How does a binder grip a surface where greasy and charged side chains sit side by side? On this KTSC domain-containing protein from Acinetobacter, a helix and neighbouring strands offer hydrophobic residues, while the same helix and an adjoining loop carry aspartate, arginines and serines. Covering the first kind is favourable, but covering the second strips away water whose hydrogen bonds need replacing.

Our binder is a nanobody, with binding loops CDR1, CDR2 and CDR3. Every structure and every gain, loss or tie here is computed rather than measured.

Target sequence: MPLLTDTTISESMLVESLENDAITHIRIIPIEGKFSVYISLNWKDGESLLVTSKKQPRFWSSLDRLFRFITDKSTNSHKLQISITAKG

Starting nanobody: EVQLVESGGGLVQPGGSLTLSCAASGFTISDDGTAWYRQAPGKKRELVAYITSFGITVYMDSVKGRFTISRDNAKNSVYLQMNSLRAEDTAVYYCAKEYYSESLPKDDALYYWGQGTLVTVSS

Computed backbone of the complex, before any changes:
Amino acid sequence: MPLLTDTTISESMLVESLENDAITHIRIIPIEGKFSVYISLNWKDGESLLVTSKKQPRFWSSLDRLFRFITDKSTNSHKLQISITAKG
Amino acid sequence: EVQLVESGGGLVQPGGSLTLSCAASGFTISDDGTAWYRQAPGKKRELVAYITSFGITVYMDSVKGRFTISRDNAKNSVYLQMNSLRAEDTAVYYCAKEYYSESLPKDDALYYWGQGTLVTVSS
């Protein structure tokens, strides 16, 4: 499972993972007025960075729209843990 | 005219509590998300807590369990309840409100900012 051992995750895989209740934690990192997203999956260790098709970090400037995207795709959003952390 | 006015800051001992308020005028506070940010001397401004237009809350890890963000739509206000305060919480606290215009890209937002309220945690 190559994507699963990588430190990145695509938007399509994120949507699939949300729809299948495979995400345990979403960590939001503020970066220069925007937000990047790290994902923890219930079947692997470590986190995966949400990236674009060009393997660049996927940035959001609106948390409201980010949270709406997550909740719209999730089949069980109350089990998700979402946190904001400083860049480590 | 759009305004955000913070209040409730002051000097408090470690372990103490404060409630910050952010009163909005010129728009409805629940239309978009609202954040509390803080800036300590010599540091970059950092997000502390956020509440979405639909009531989801999220916190910076260092304040989780000690701080609570809430919204009162009838008073058009957002609050930050700060408990178990520590010296490291000393900062100017800012209320920030997301807003959108039709000219912005789909996932983008602009922010209105208040003038800030100073919180000093010192014995």
């Amino acid at each position: 499972m190559p994507l699963l051992t990588d430190t990145t995750i695509s938007e399509s895989m994120l949507v699939e993972s949300l729809e299948n209740d495979a995400i345990t934690h979403i960590r939001i990192i503020p970066i220069e007025g925007k937000f990047s997203v790290y994902i923890s999956l219930n079947w692997k260790d470590g986190e995966s960075l949400l990236v674009t098709s060009k393997k660049q970090p996927r940035f959001w400037s609106s948390l409201d729209r980010l949270f709406r995207f997550i909740t719209d795709k999730s089949t069980n959003s109350h089990k998700l843990q979402i946190s904001i952390t400083a860049k480590g | 005219e759009v305004q955000l006015v913070e209040s409730g800051g002051g000097l408090v001992q470690p372990g103490g509590s404060l409630t910050l308020s952010c009163a909005a005028s010129g728009f409805t506070i629940s239309d978009d998300g609202t954040a509390w940010y803080r800036q300590a001397p010599g540091k970059k401004r950092e997000l502390v807590a956020y509440i979405t237009s639909f009531g989801i809350t999220v916190y910076m890890d260092s304040v989780k369990g000690r701080f609570t963000i809430s919204r009162d739509n009838a008073k058009n206000s957002v609050y930050l309840q700060m408990n178990s305060l520590r010296a490291e919480d000393t900062a100017v606290y800012y209320c920030a409100k997301e807003y959108y215009s039709e000219s912005l890209p789909k996932d983008d937002a602009l922010y209105y900012w208040g003038q800030g309220t100073l919180v000093t945690v010192s014995s």

Numbering is sequential along each chain, without an antibody scheme. Mutations are always in the binder, and each design is compared with its parent, the best design so far.

## Design 1

Do proline in place of Thr52 and leucine in place of Tyr100 leave binding better or worse than the parent's?

Prediction: Far worse. In the parent, Thr52 in CDR2 rests against target Asp64 and Phe67, while Tyr100 in CDR3 hydrogen-bonds to target Ser62 and lies against target Arg65. The variant cannot be placed reliably on the target. Proline may distort CDR2, but the two mutations are not separated here.

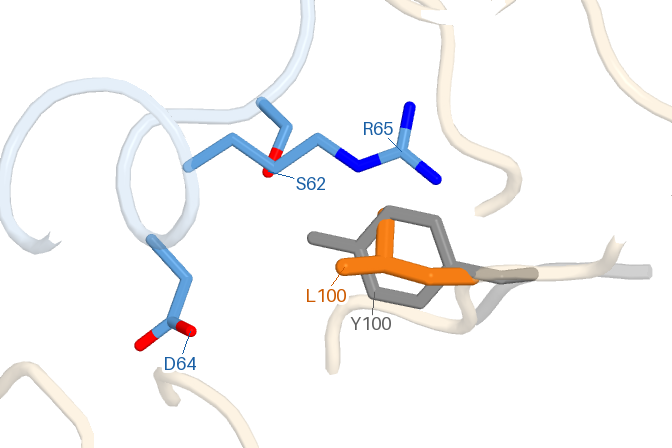
Leucine in place of Tyr100, with the old side chain gray, the new one orange, and target Ser62, Asp64 and Arg65 blue. Throughout, dashed lines are the polar contacts of just the one model drawn; the description keeps to bonds found in a majority of the models.

## Design 2

A quick check on leucine in place of both Tyr100 and Tyr111 in CDR3: gain, loss or wash?

Prediction: A wash, so the parent stays. Leu100 still meets target Arg65 but gives up target Ser62, and Leu111 loses the tyrosine's hydrogen bond to the backbone of target Ser61. New hydrogen bonds from binder Glu98 and Asp108 may compensate.

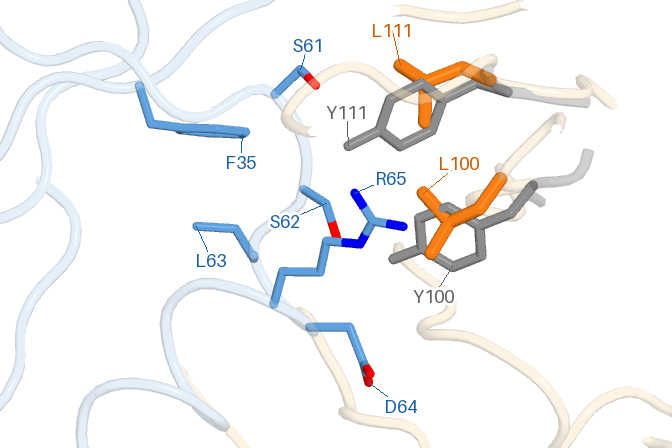
Leucines in place of Tyr100 and Tyr111, with target Phe35, Ser61, Ser62 and Arg65.

## Design 3

Glutamine in place of Asp107, with leucine in place of Ala109, would impair recognition of the target. True?

Prediction: True, recognition suffers. In CDR3, Asp107 forms a salt bridge with target Arg58 and leans on target Trp60, whereas glutamine only grazes target Ser61. Leu109 lies against target Ser61 and Ser62 but lacks alanine's backbone hydrogen bond to the former. Either loss could loosen the hold on this target loop.

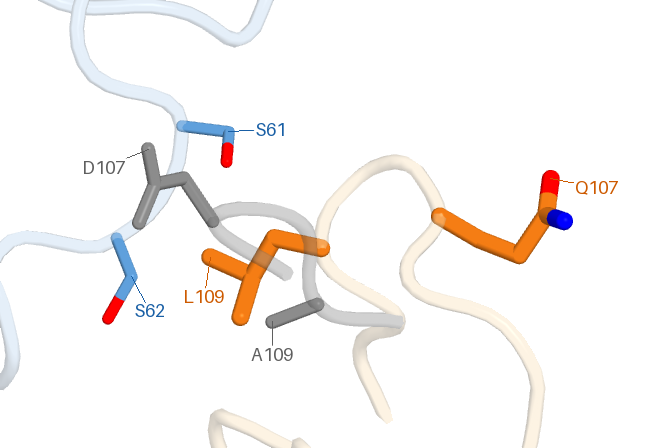
Glutamine in place of Asp107 and leucine in place of Ala109, with target Ser61 and Ser62 and the old binder laid onto the new pose.

## Design 4

Could you tell me whether phenylalanine in place of Tyr50, with isoleucine in place of Val58, tends to improve or spoil binding?

Prediction: It tends to improve it, and this CDR2 pair is carried forward. Phe50 gives up a hydrogen bond to the backbone of target Asp64 and sits against that residue and target Leu63. Ile58 keeps valine's target partners, Phe67, Ile82, Ser83 and Ile84. Shedding a hydroxyl and adding a carbon both plausibly suit this largely hydrophobic patch, though neither can take the credit alone.

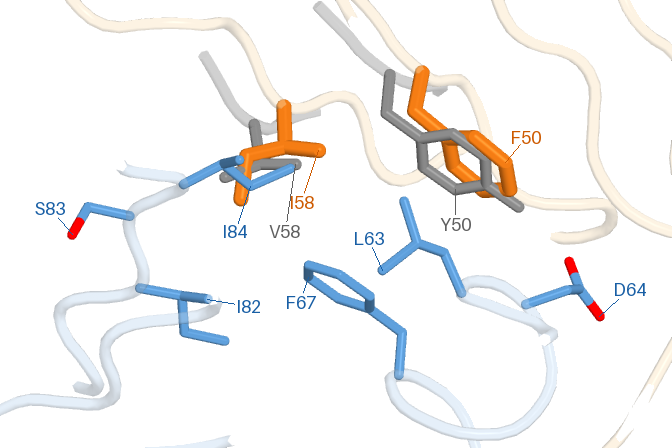
Phenylalanine in place of Tyr50 and isoleucine in place of Val58, with target Leu63, Asp64, Phe67 and Ile84.

## Design 5

What happens to binding if we go with leucine in place of Phe50?

Prediction: It gets weaker. Leucine still reaches target Leu63 but loses target Asp64, which binder Thr52 now contacts. Hydrophobicity alone seems insufficient; the flat ring probably fills this space better.

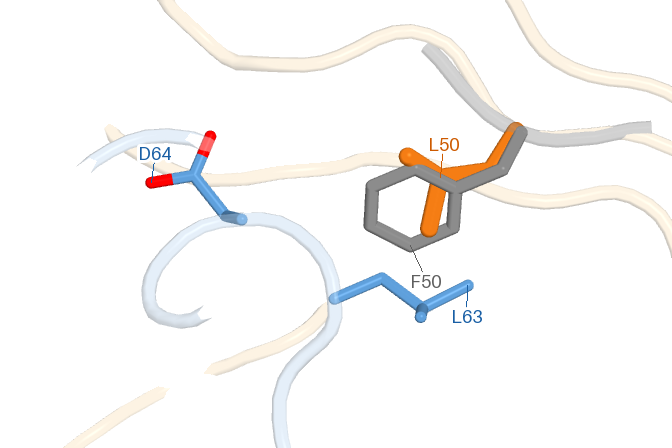
Leucine in place of Phe50, with target Leu63 and Asp64.

## Design 6

How would binding shift if CDR3 took on glutamate in place of Asp108?

Prediction: It would probably strengthen, and this becomes the parent. Aspartate hydrogen-bonds to target Ser61, while the longer glutamate, with the same charge, only brushes target Lys34 and Ser61. These contacts do not explain the gain.

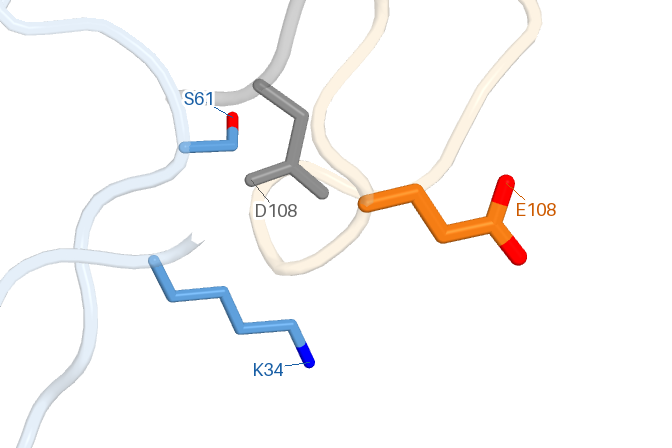
Glutamate in place of Asp108, with target Lys34 and Ser61 and the old binder laid onto the new pose.

## Design 7

With leucine in place of Tyr100 and aspartate in place of Glu108, is binding better or worse than the parent's?

Prediction: Worse. Leu100 keeps the contact with target Arg65, and Asp108 even forms a salt bridge with target Lys34. Since Design 6 favours glutamate on its own, the return to aspartate is the likelier cause. A new salt bridge need not bring a net benefit.

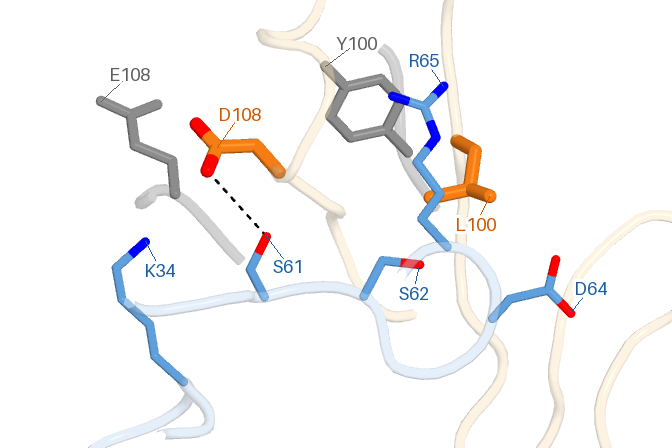
Leucine in place of Tyr100 and aspartate in place of Glu108, with target Lys34, Ser61 and Arg65.

## Design 8

Serine in place of Gly33 and leucine in place of Tyr111: gain, loss or wash?

Prediction: A loss. In CDR1, Ser33 presses on target Asp64, which glycine hardly reaches, and Leu111 loses a faint contact with target Phe35. Binder Ala109 gains target Ser62, but binder Ile58 slips off target Ile82 and Ser83. Leu111 is tolerated in Design 2, so added bulk at position 33 may be nudging the binder aside.

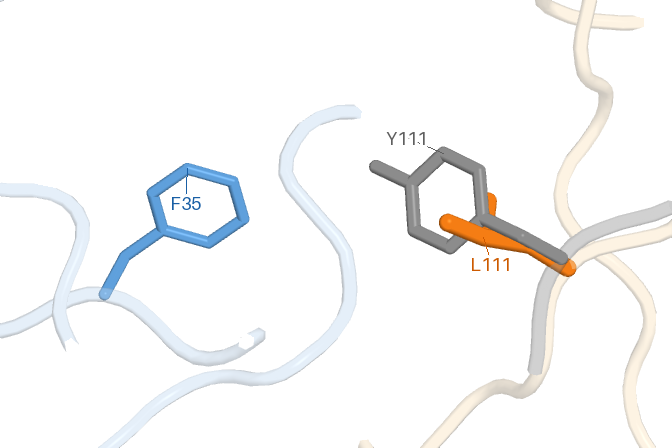
Leucine in place of Tyr111, with target Phe35.

## Design 9

Tyrosine in place of Lys106, with serine in place of Asp107, would impair recognition. True?

Prediction: Not true; recognition improves, and both mutations join the parent. Beforehand, Lys106 has no lasting contact and Asp107 by now only skims target Ser61. Tyr106 lies against target Trp60 and Arg65 and hydrogen-bonds to that arginine through its own backbone. Ser107 hydrogen-bonds to target Arg58, meets target Trp60, and pairs backbone to backbone with target Ser61 and Ser62. Together, a broad ring and a small neighbour may let CDR3 settle closely along the target loop.

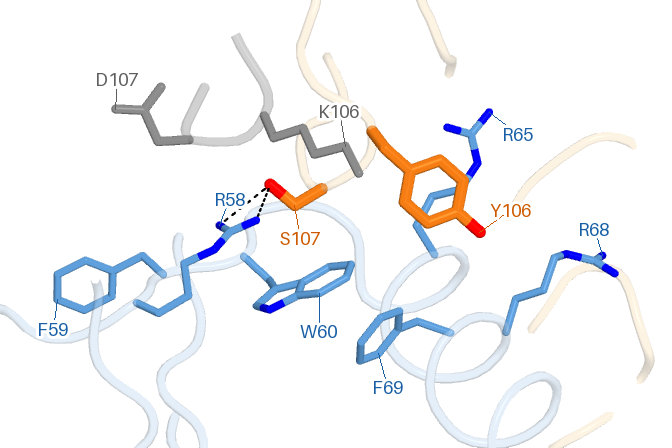
Tyrosine in place of Lys106 and serine in place of Asp107, with target Arg58, Trp60 and Arg65 and the old binder laid onto the new pose.

## Design 10

Would you say that arginine in place of Phe50, with tyrosine in place of Phe54, tends to improve or spoil binding?

Prediction: It tends to spoil it badly. The parent's Phe50 covers target Leu63 and Asp64, and its Phe54 covers target Phe67 and Arg68. No dependable arrangement emerges for the variant. Burying a charge beside the target's leucine is a plausible cause, though the new hydroxyl at position 54 may contribute.

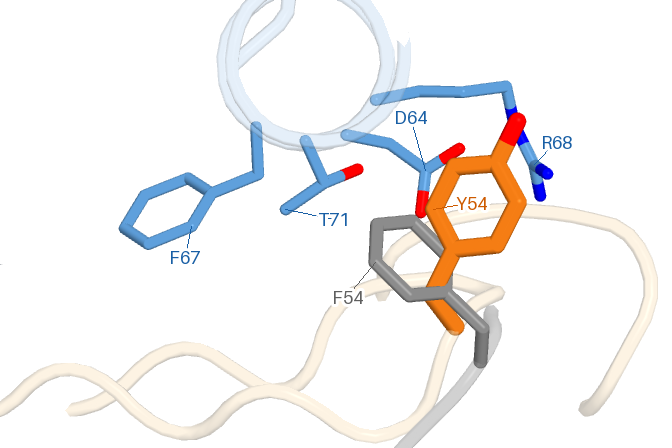
Tyrosine in place of Phe54, laid onto the parent's pose, with target Asp64, Phe67, Arg68 and Thr71.

## Design 11

What happens to binding with arginine in place of Gly33 and glutamate in place of Phe54?

Prediction: It gets much weaker, and the complex cannot be modelled with confidence. Gly33 lies near target Asp64 and Phe54 against target Arg68, so the new charges look complementary on paper. But arginine may not fit where glycine does, and glutamate removes the ring that covers target Phe67.

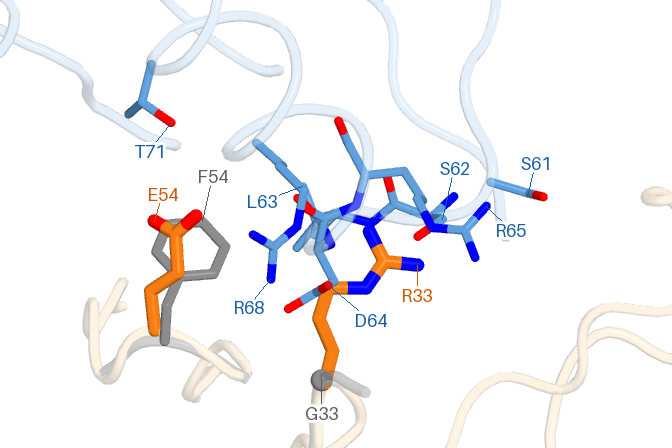
Arginine in place of Gly33 and glutamate in place of Phe54, laid onto the parent's pose, with target Asp64, Arg65 and Arg68.

## Design 12

How would binding shift with serine in place of Pro105?

Prediction: It would probably not shift, and proline stays. This CDR3 proline has no steady target partner, and serine only grazes target Arg65. Binder Tyr100 regains its hydrogen bond to target Ser62, without evident benefit.

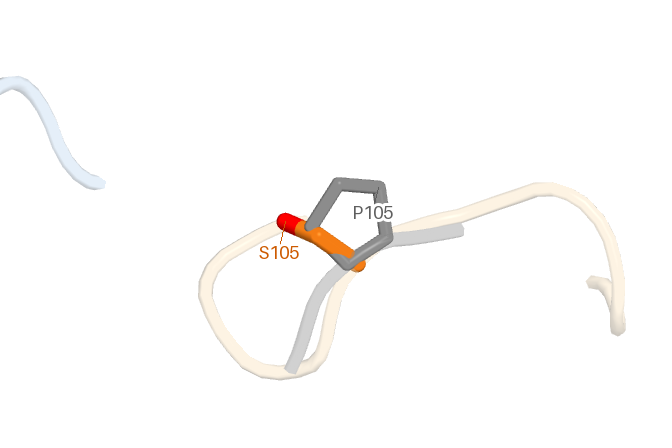
Serine in place of Pro105, with no target residue near enough to draw.

## Design 13

Does isoleucine in place of Leu110 leave binding better or worse than the parent's?

Prediction: Neither; binding looks about equal, and the parent stands. Neither isomer makes a lasting target contact from this CDR3 position. The backbone of binder Tyr106 loses its hydrogen bond to target Arg65, apparently at little cost.

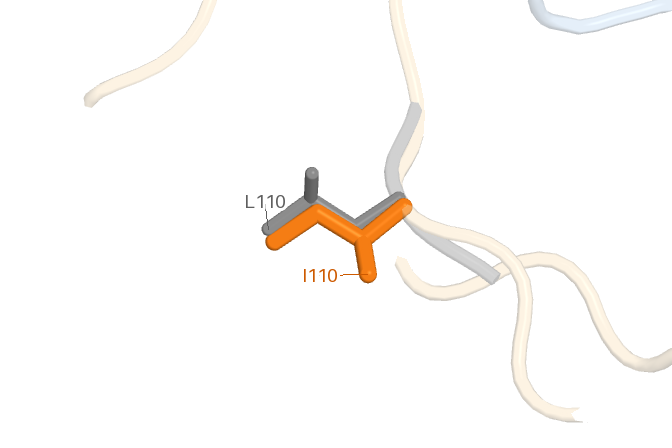
Isoleucine in place of Leu110, with no target residue near enough to draw.

## Design 14

A quick check on tryptophan in place of Phe50: gain, loss or wash?

Prediction: A large loss. Tryptophan keeps target Leu63 and reaches target Phe35 but leaves target Asp64. Binder Glu98 also loses its hydrogen bonds to the backbone of target Leu63 and Asp64. The larger ring may wedge the surfaces apart, so this position seems to have an upper size limit as well as a lower one.

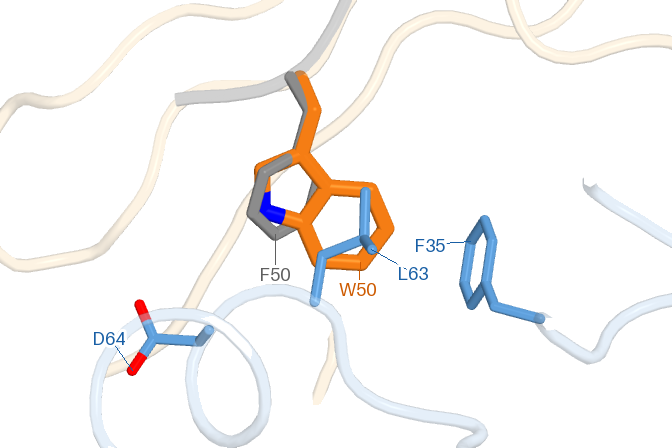
Tryptophan in place of Phe50, with target Phe35, Leu63 and Asp64.

## Design 15

Glutamate in place of Asp32 would impair recognition. True?

Prediction: Not true; recognition holds steady, and the parent is unchanged. Asp32 in CDR1 sits near the like charge of target Asp64, and glutamate touches that residue only lightly. Keeping the charge at a marginal contact probably changes little.

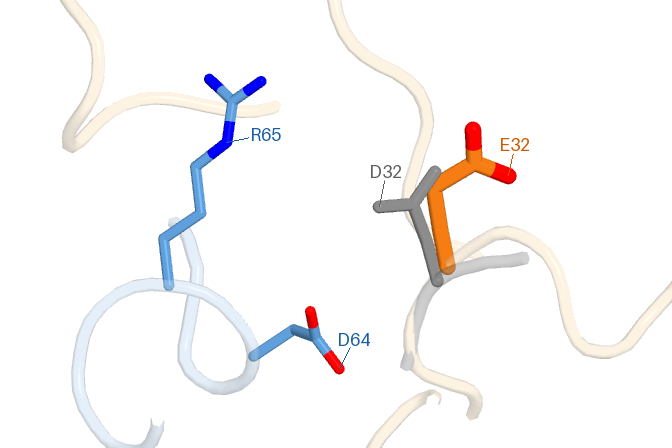
Glutamate in place of Asp32, with target Asp64 and Arg65.

## Design 16

Could you tell me whether glutamine in place of Glu98, with phenylalanine in place of Ser107, tends to improve or spoil binding?

Prediction: It tends to spoil it severely. In CDR3, Gln98 removes a like charge near target Asp64 and keeps its hydrogen bond to target Ser62, but loses the one to the backbone of target Leu63. Phe107 preserves the backbone pairing but merely leans on target Arg58, where serine hydrogen-bonds. Either lost bond, or the added bulk, may outweigh the relief from repulsion.

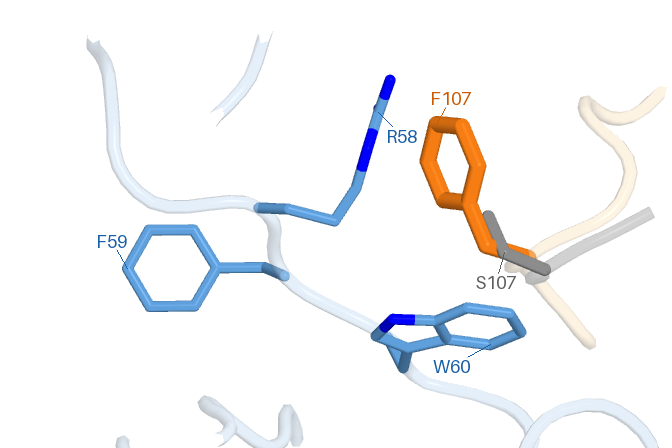
Phenylalanine in place of Ser107, with target Arg58, Phe59 and Trp60.

## Design 17

What happens to binding if we go with tyrosine in place of Phe50 and aspartate in place of Ser107?

Prediction: It gets weaker. Tyr50 restores a hydrogen bond to the backbone of target Asp64, Asp107 turns the hydrogen bond with target Arg58 into a salt bridge, and binder Tyr106 gains a bond to the backbone of target Arg65. The contacts alone do not explain the loss; perhaps these polar groups pay more to shed water than they recover.

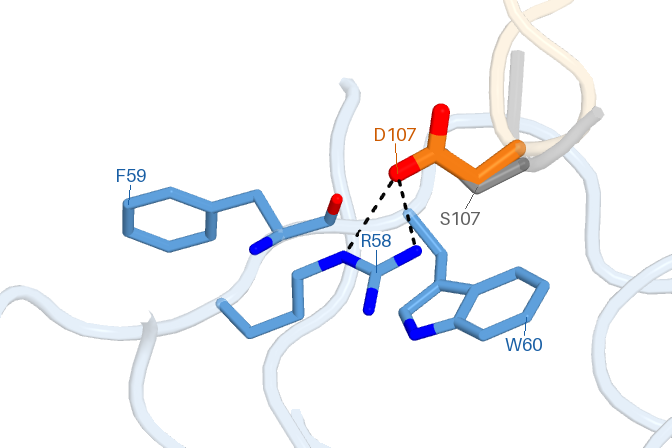
Aspartate in place of Ser107, with target Arg58, Phe59 and Trp60.

## What does this target want?

The best overall is Design 9, predicted to bind far better than the start, with a confidently modelled interface. Its new residues are Phe50, Ile58, Tyr106, Ser107 and Glu108.

Final nanobody: EVQLVESGGGLVQPGGSLTLSCAASGFTISDDGTAWYRQAPGKKRELVAFITSFGITIYMDSVKGRFTISRDNAKNSVYLQMNSLRAEDTAVYYCAKEYYSESLPYSEALYYWGQGTLVTVSS

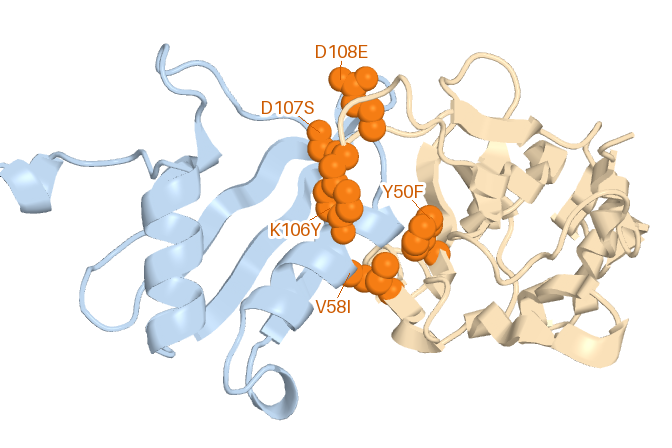
The final complex, with the target pale blue, the binder pale orange, and side chains that differ from the start as orange spheres.

The predictions favour a hydrophobic CDR2 face, with binder Phe50, Phe54, Ile56 and Ile58 covering target Leu63, Phe67 and Ile84, while binder Ser53 hydrogen-bonds to target Asp64 and Arg68. The clearest preference is at binder position 50, where phenylalanine beats both leucine and tryptophan in single mutations.

In CDR3, they favour a close fit to the target's backbone, with glutamate at 98 bonding to the start of the helix, and an aromatic residue at 106 beside a small polar one at 107 along the loop. That evidence comes from paired mutations. Glutamate at 108 is favoured on its own, for unclear reasons, while the changes tried at binder positions 32, 105 and 110 make little difference.

The predictions discourage designs that put charges in place of the CDR2 rings, enlarge binder Gly33, or crowd binder positions 107 and 109, though these changes too come with partners. Nor do they reliably reward extra hydrogen bonds or salt bridges, so choose side chains that fit the space before adding polar contacts.